# Fitting a helical minibinder to MobC

The site on MobC, a mobilization protein from Enterobacterales, posed a problem of mixed chemistry. Its helices displayed leucine, methionine and valine side chains, while charged and polar groups lay close by. A partner had to cover the oily surface without stranding those groups away from water.

Target sequence: MAARRFFTQMEVDDVKENLEKLPDLSSQRMTRRDVLEHLKETIVMLSREKGYSTEDIKSAMDAMNFNFSEKSIADIIRKEAGDKKRRTKKDKEGIV

Starting binder, 79 residues: MSESEEERRRRELLRELERRFEEYKREVREILAGNPRLARQIDRNMDRAARRFVRRGPRRFEGFLEIAAVLIDILRALS

Co-folded model of the target and the binder:
């Protein structure tokens, strides 16, 4: 029962460290599903935090023969911004 | 004319980004060693894209490398 919770914190820290050292990706620790989830998170991060347009993201992906449509990329960004978060992005934090 | 510190930092950043770009191209070649036609196509496309992003500035080039790193991980998982 407690073993599952014991591992989650170390897994999070390990992922963060690996992301900082992405110049050499020879180890194959991630499943196919985990890799697709990682791509989604990176697309959203580039769009929301660094202000990349959908066109820029598509251009970079096309260079490596990942031919996703602009619609698919936009859908990924919209899905992660989903329910409530898109409201926050639009309004800016103008709270009293 | 003395070179500004900002220009020197910019040159050093671009050199570092170029080194990482060459490492990523090498990784792609290793992953796709069994498909050399595809590896050459991607190498050529990466060169073309990198030139476009470099012209827009080091931040754009850095962003391209961040996406490329993730895509390399995907290529490894798929191959």
């Amino acid at each position: 029962m407690a073993a599952r919770r014991f591992f989650t914190q170390m897994e999070v820290d390990d992922v963060k460290e690996n992301l900082e050292k992405l110049p050499d990706l020879s180890s194959q620790r991630m499943t196919r599903r985990d890799v697709l989830e990682h791509l989604k998170e990176t697309i959203v991060m580039l769009s929301r935090e660094k202000g990349y347009s959908t066109e820029d993201i598509k251009s970079a992906m096309d260079a490596m023969n990942f031919n996703f449509s602009e619609k698919s990329i936009a859908d990924i960004i919209r899905k992660e911004a989903g329910d409530k978060k898109r409201r926050t992005k639009k309004d800016k934090e103008g709270i009293v | 004319m003395s070179e500004s510190e900002e220009e020197r930092r910019r040159r050093e950043l671009l050199r570092e980004l170029e080194r990482r770009f060459e490492e990523y191209k090498r990784e792609v070649r290793e992953i796709l060693a069994g498909n050399p036609r595809l590896a050459r196509q991607i190498d050529r496309n990466m060169d073309r894209a990198a030139r476009r992003f470099v012209r827009r500035g080091p931040r754009r080039f850095e962003g391209f490398l961040e996406i490329a790193a993730v895509l390399i991980d995907i290529l490894r998982a798929l191959s």

The binder initially met the site with its second and third helices. Each mutant was made from the best design so far, called the template, and compared with it. All structures and outcomes were computed, and none was confirmed by experiment.

## Ala77Met

Ala77Met, in helix 3, scored above the starting design. Alanine had only grazed target Val35, whereas methionine packed against target Met30, probably because its longer nonpolar chain could span the gap. The binder also shifted, and its Arg60 and Phe64 gained backbone hydrogen bonds to target Tyr52, so the benefit may not have been purely local. This mutant became the template.

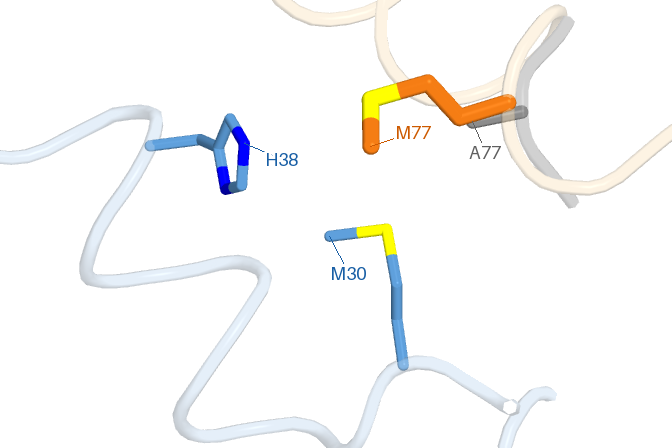
Ala77Met near target Met30 and His38, with the old binder laid onto the new pose, the old side chain gray, the new one orange and target residues blue. Dashes in these pictures mark polar contacts in a single prediction; the discussion ignores those that don't recur across predictions.

## Leu38Tyr

Predicted affinity was about the same with Leu38Tyr, in helix 2. Tyrosine turned a glancing contact with target Asn65 into a hydrogen bond, which perhaps only replaced bonds to water. The template kept leucine.

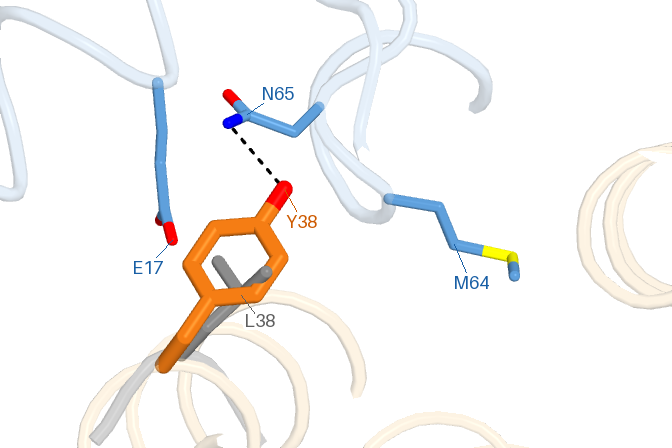
Leu38Tyr with target Glu17, Met64 and Asn65, the old binder laid onto the new pose.

## Met46Val + Ile72Thr + Leu78Met

The mutant Met46Val + Ile72Thr + Leu78Met ranked far worse and was dropped. In the template, Met46 of helix 2 rested on target Met64, while Ile72 and Leu78 of helix 3 brushed target Met64 and Met30, respectively. The mutant could not be placed reliably. Thinner nonpolar cover around Met64 was a plausible cause, but no mutation was tested alone.

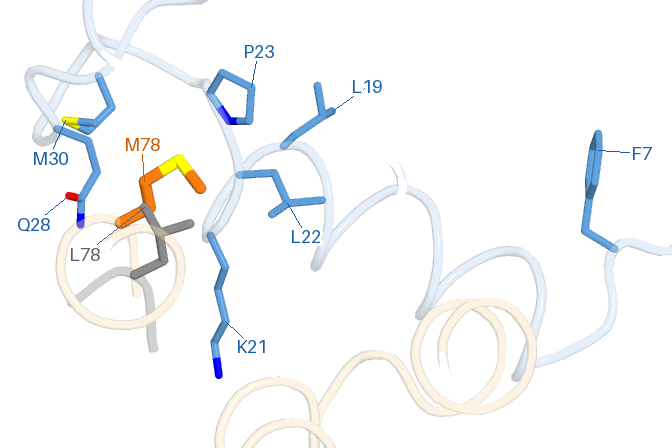
Leu78Met amid target residues including Leu22, Pro23, Gln28 and Met30.

## Leu71Val

By the model, Leu71Val was far less likely to bind, and leucine stayed. From helix 3, leucine had reached a cluster formed by target Leu39, Met61, Met64 and Phe66. With valine, no convincing complex emerged. Valine is also nonpolar, but it is shorter and less suited to a helix, which suggested that hydrophobicity alone was insufficient.

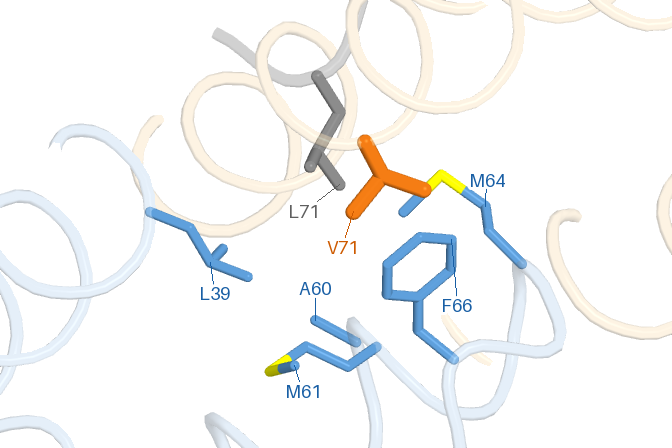
Leu71Val among target Leu39, Ala60, Met61, Met64 and Phe66.

## Arg60Ser

Arg60Ser, early in helix 3, scored level with the template and was not adopted. Arginine had formed a salt bridge with target Asp56, hydrogen-bonded to the backbone of target Gly51 and lain against target Tyr52. Serine retained only the backbone hydrogen bond to Tyr52, so the arginine side chain apparently added little.

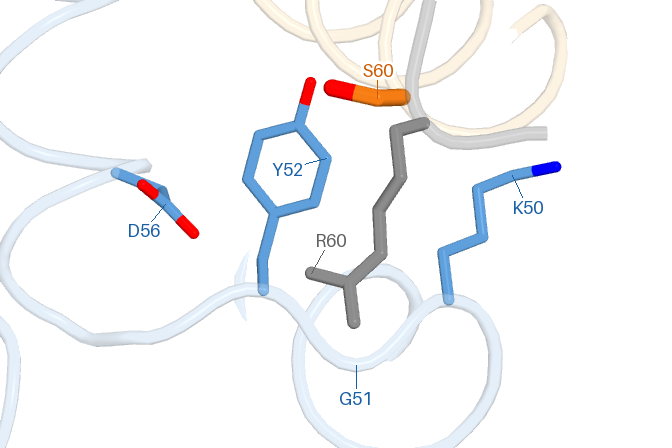
Arg60Ser beside target Lys50, Gly51, Tyr52 and Asp56.

## Gln41Asn + Ile42Tyr + Asn45Phe

Predicted affinity was far lower for Gln41Asn + Ile42Tyr + Asn45Phe, all in helix 2. Gln41 had skimmed target Asn65, Ile42 had packed against target Met64 and Asn65, and Asn45 against target Ala63. The mutant had no dependable placement and was discarded. The aromatic rings may have crowded this edge, although individual effects could not be separated.

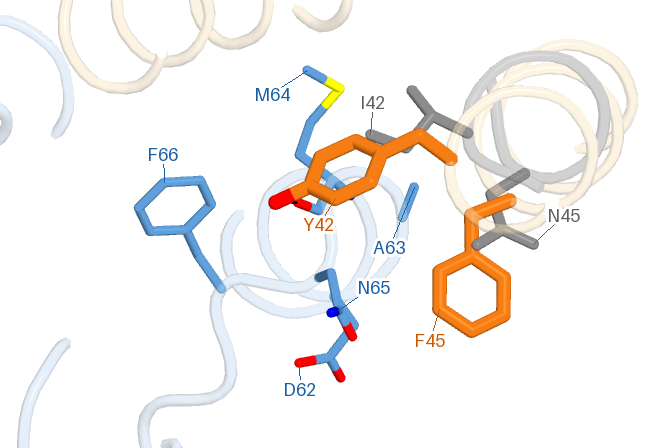
Ile42Tyr and Asn45Phe along the target stretch from Asp62 to Phe66.

## Glu66His

With Glu66His in helix 3, the design ranked worse. Glutamate had lain against target Met45 and formed a salt bridge with target Lys50, which histidine scarcely reached. The binder shifted, losing contacts between its Phe53 and target Ala60, and between its Arg60 and target Tyr52. The charge pair may have helped to position the helix, and glutamate was retained.

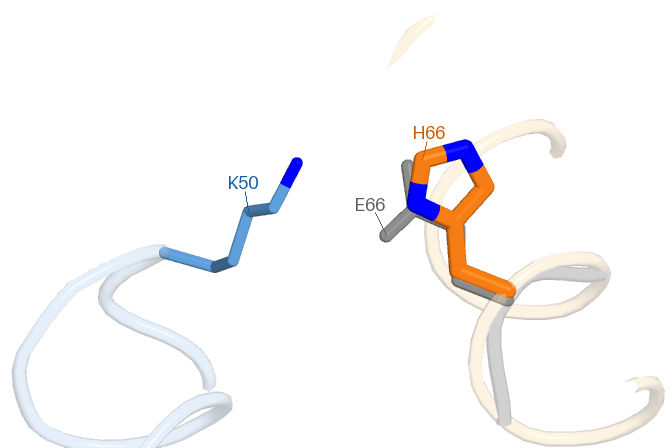
Glu66His and target Lys50, with the old binder laid onto the new pose.

## Val28Pro + Phe53Gly + Ile74Met

Val28Pro + Phe53Gly + Ile74Met altered every helix and scored far below the template, which remained unchanged. Val28 had grazed target Met64, Phe53 had covered target Tyr52, Asp56 and Ala60, and Ile74 had nestled among target Val35, His38, Leu39 and Phe66. No trustworthy complex was predicted. Proline and glycine both tend to destabilize helices, so damage to the fold was as plausible as lost packing.

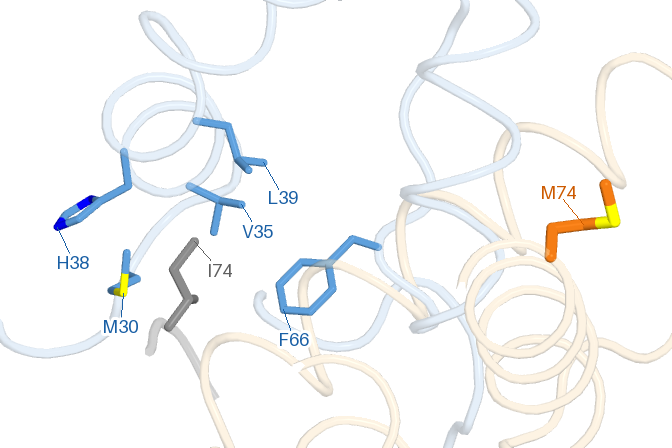
Ile74Met with target Met30, Val35, His38, Leu39 and Phe66, the mutant laid onto the template's pose.

## Gly63Trp

The model made Gly63Trp, in helix 3, far less likely to bind. Glycine had sat just within reach of target Leu46, Lys50 and Tyr52, and tryptophan left the binder's placement uncertain. Those light contacts probably reflected a close approach with no room for a large ring. Glycine stayed.

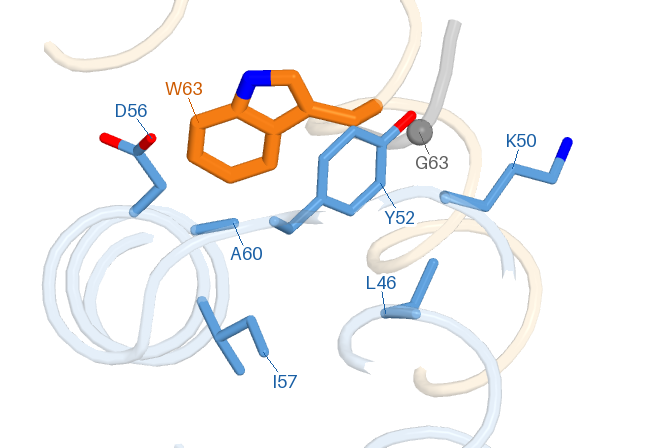
Gly63Trp among target Leu46, Lys50, Tyr52, Asp56, Ile57 and Ala60.

## Asn45Lys + Met46Trp + Glu62Arg

Together, Asn45Lys + Met46Trp + Glu62Arg ranked far worse and were set aside. Asn45 and Met46 had rested on target Ala63 and Met64, respectively, while Glu62 of helix 3 formed a salt bridge with target Lys50. The mutant found no well-defined position. Charge repulsion, added bulk or both could have been responsible.

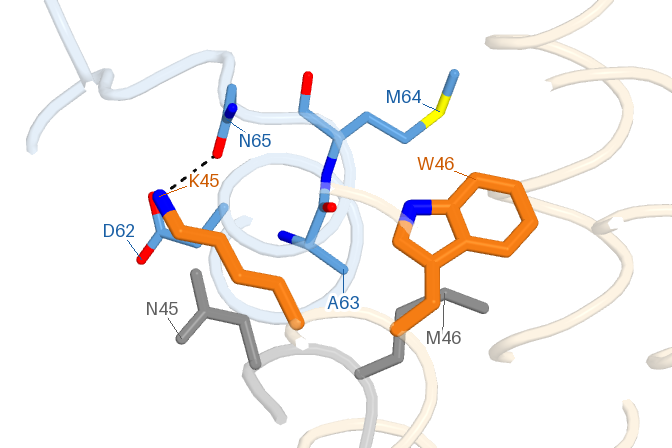
Asn45Lys and Met46Trp near target Asp62, Ala63, Met64 and Asn65.

## Arg60Glu

The charge reversal Arg60Glu left predicted affinity essentially unchanged and was not carried forward. Like serine, glutamate lost the salt bridge to target Asp56 and preserved only the backbone hydrogen bond to target Tyr52. This strengthened the inference that the position contributed mainly through its backbone.

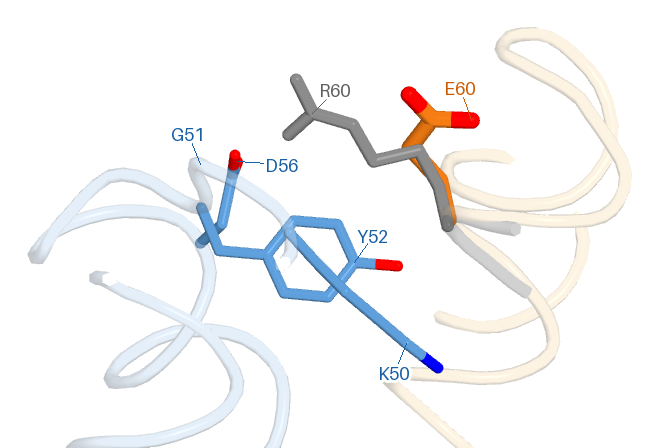
Arg60Glu beside target Lys50, Gly51, Tyr52 and Asp56.

## Val28Asn

Val28Asn, in helix 1, scored far below the template, so valine remained. The mutant gave no reliable complex, a result that valine's marginal contact with target Met64 did not explain. Valine may have supported the binder's own hydrophobic core, a reading also compatible with the earlier proline mutant.

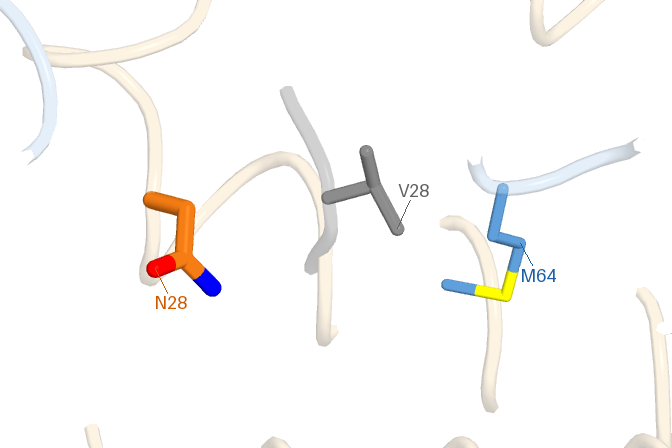
Val28Asn and target Met64, with the mutant laid onto the template's pose.

## Leu38Asn

Leu38Asn ranked alongside the template and did not replace it. Asparagine, like tyrosine, hydrogen-bonded to target Asn65, which leucine had merely brushed. Side chains of very different size had thus made this bond without a clear predicted benefit.

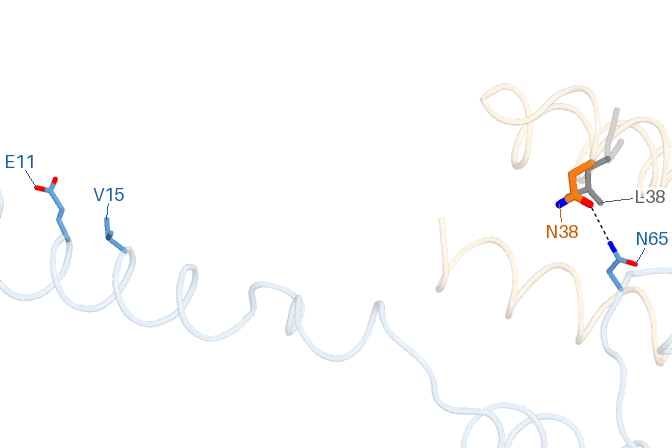
Leu38Asn with target Glu11, Val15 and Asn65.

## Phe53Val

Predicted affinity was lower for Phe53Val, in helix 2. The ring had spread across target Tyr52, Asp56 and Ala60, whereas valine made no lasting contact, presumably because it was too short. Binder Phe64 also lost its backbone hydrogen bond to target Tyr52. The template kept Phe53.

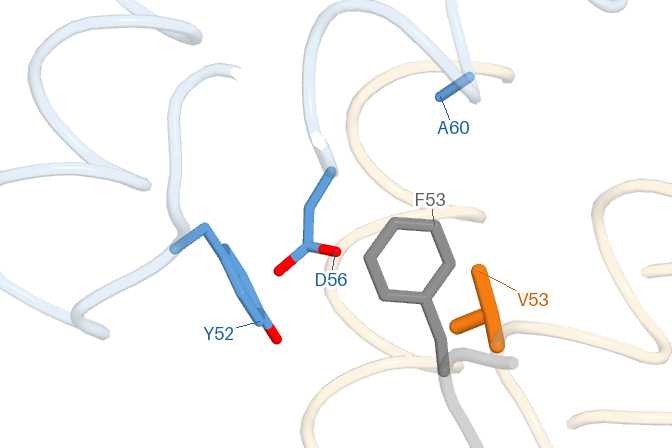
Phe53Val opposite target Tyr52, Asp56 and Ala60.

## Arg52Lys

Arg52Lys, in helix 2, scored far above the template and took its place. Lysine preserved arginine's hydrogen bond to target Ser59 and added a salt bridge to target Asp56. Elsewhere, binder Leu78 gained packing against target Gln28. Since the charge was unchanged, the compact ammonium group may simply have fitted between these neighbors better than the broad guanidinium group.

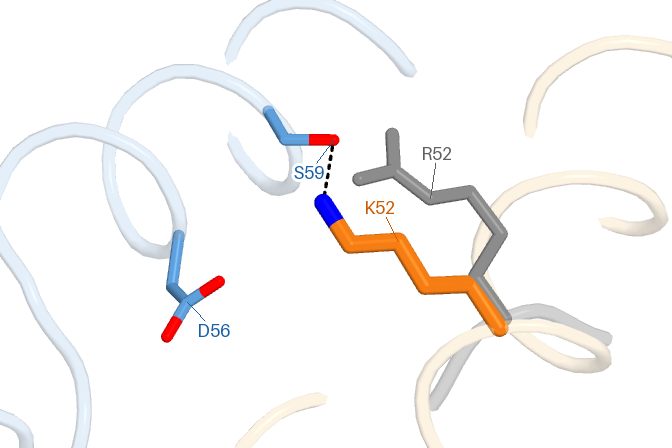
Arg52Lys with target Asp56 and Ser59.

## Ala68Lys

Ala68Lys, in helix 3, was far less likely to bind according to the model, and was rejected. Alanine had lightly touched target Met64, while lysine packed against it and hydrogen-bonded to the backbone of target Ala60. These added contacts did not account for the decline. The cost of partly burying a charge in nonpolar surroundings was one possibility.

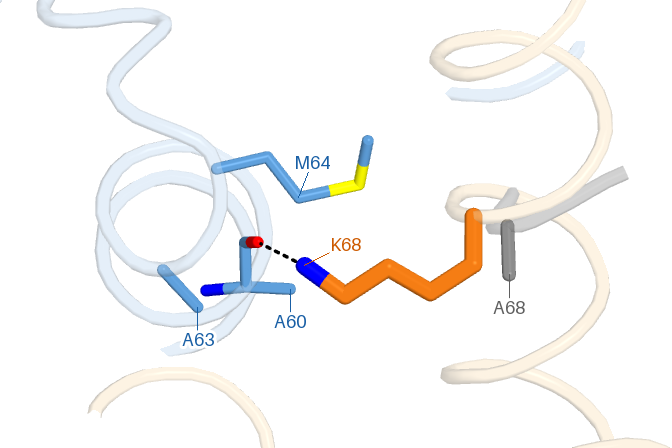
Ala68Lys near target Ala60, Ala63 and Met64.

## Arg60Ala + Val70Ala + Leu75Met

The helix 3 mutant Arg60Ala + Val70Ala + Leu75Met ranked better and became the template. Binder Ala60 kept only the backbone hydrogen bond to target Tyr52. Ala70 exchanged valine's packing against target Leu39 for faint contacts with target His38, Leu39 and Thr42, while Met75 rested on target Phe66 as leucine had. Binder Arg59 gained packing against target Lys50, but binder Ile67 and Leu78 lost theirs with target Leu39 and Gln28, respectively. These mixed changes gave no clear explanation, and no single mutation could be credited.

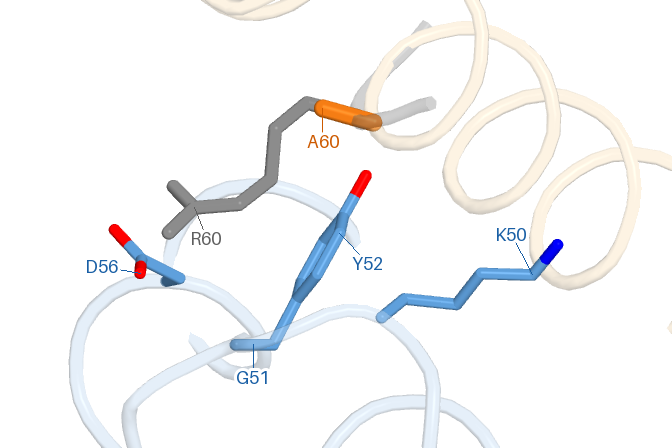
Arg60Ala beside target Lys50, Gly51, Tyr52 and Asp56.

## The resulting design and what the site favored

The best design carried Arg52Lys + Arg60Ala + Val70Ala + Leu75Met + Ala77Met. It ranked far better than the start, and its interface was predicted with confidence.

Final sequence: MSESEEERRRRELLRELERRFEEYKREVREILAGNPRLARQIDRNMDRAARKFVRRGPRAFEGFLEIAAALIDIMRMLS

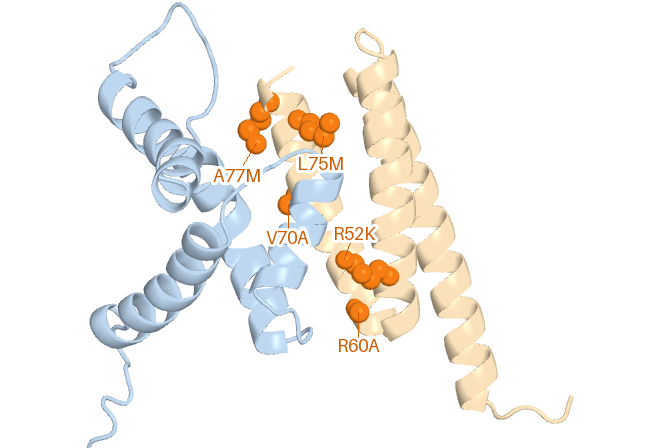
The whole final complex, with the target pale blue, the binder pale orange and side chains that differ from the start shown as orange spheres.

The predictions favored a closely fitted nonpolar face on helix 3. Binder position 71 called for leucine's reach into the cluster around target Met61 and Phe66, and position 77 for a longer chain, such as methionine, extending to target Met30. Binder Ile42, Met46, Ile67 and Ile74 added to this packing, although their separate contributions were not established.

At the polar end, the model preferred an aromatic ring at binder position 53, glutamate at 66 and lysine at 52. In the final complex, however, Lys52 retained only its hydrogen bond to target Ser59, and Glu66 only its packing against target Met45. The salt bridges to target Asp56 and Lys50 came from binder Arg56 and Glu62, respectively. Binder positions 38 and 60 tolerated varied side chains.

The predictions argued against a bulky ring at binder position 63, lysine at 68, a polar replacement for Val28, and shorter side chains at 53 or 71. They favored keeping Val28, Gly63 and Ala68 even though these residues hardly contacted MobC.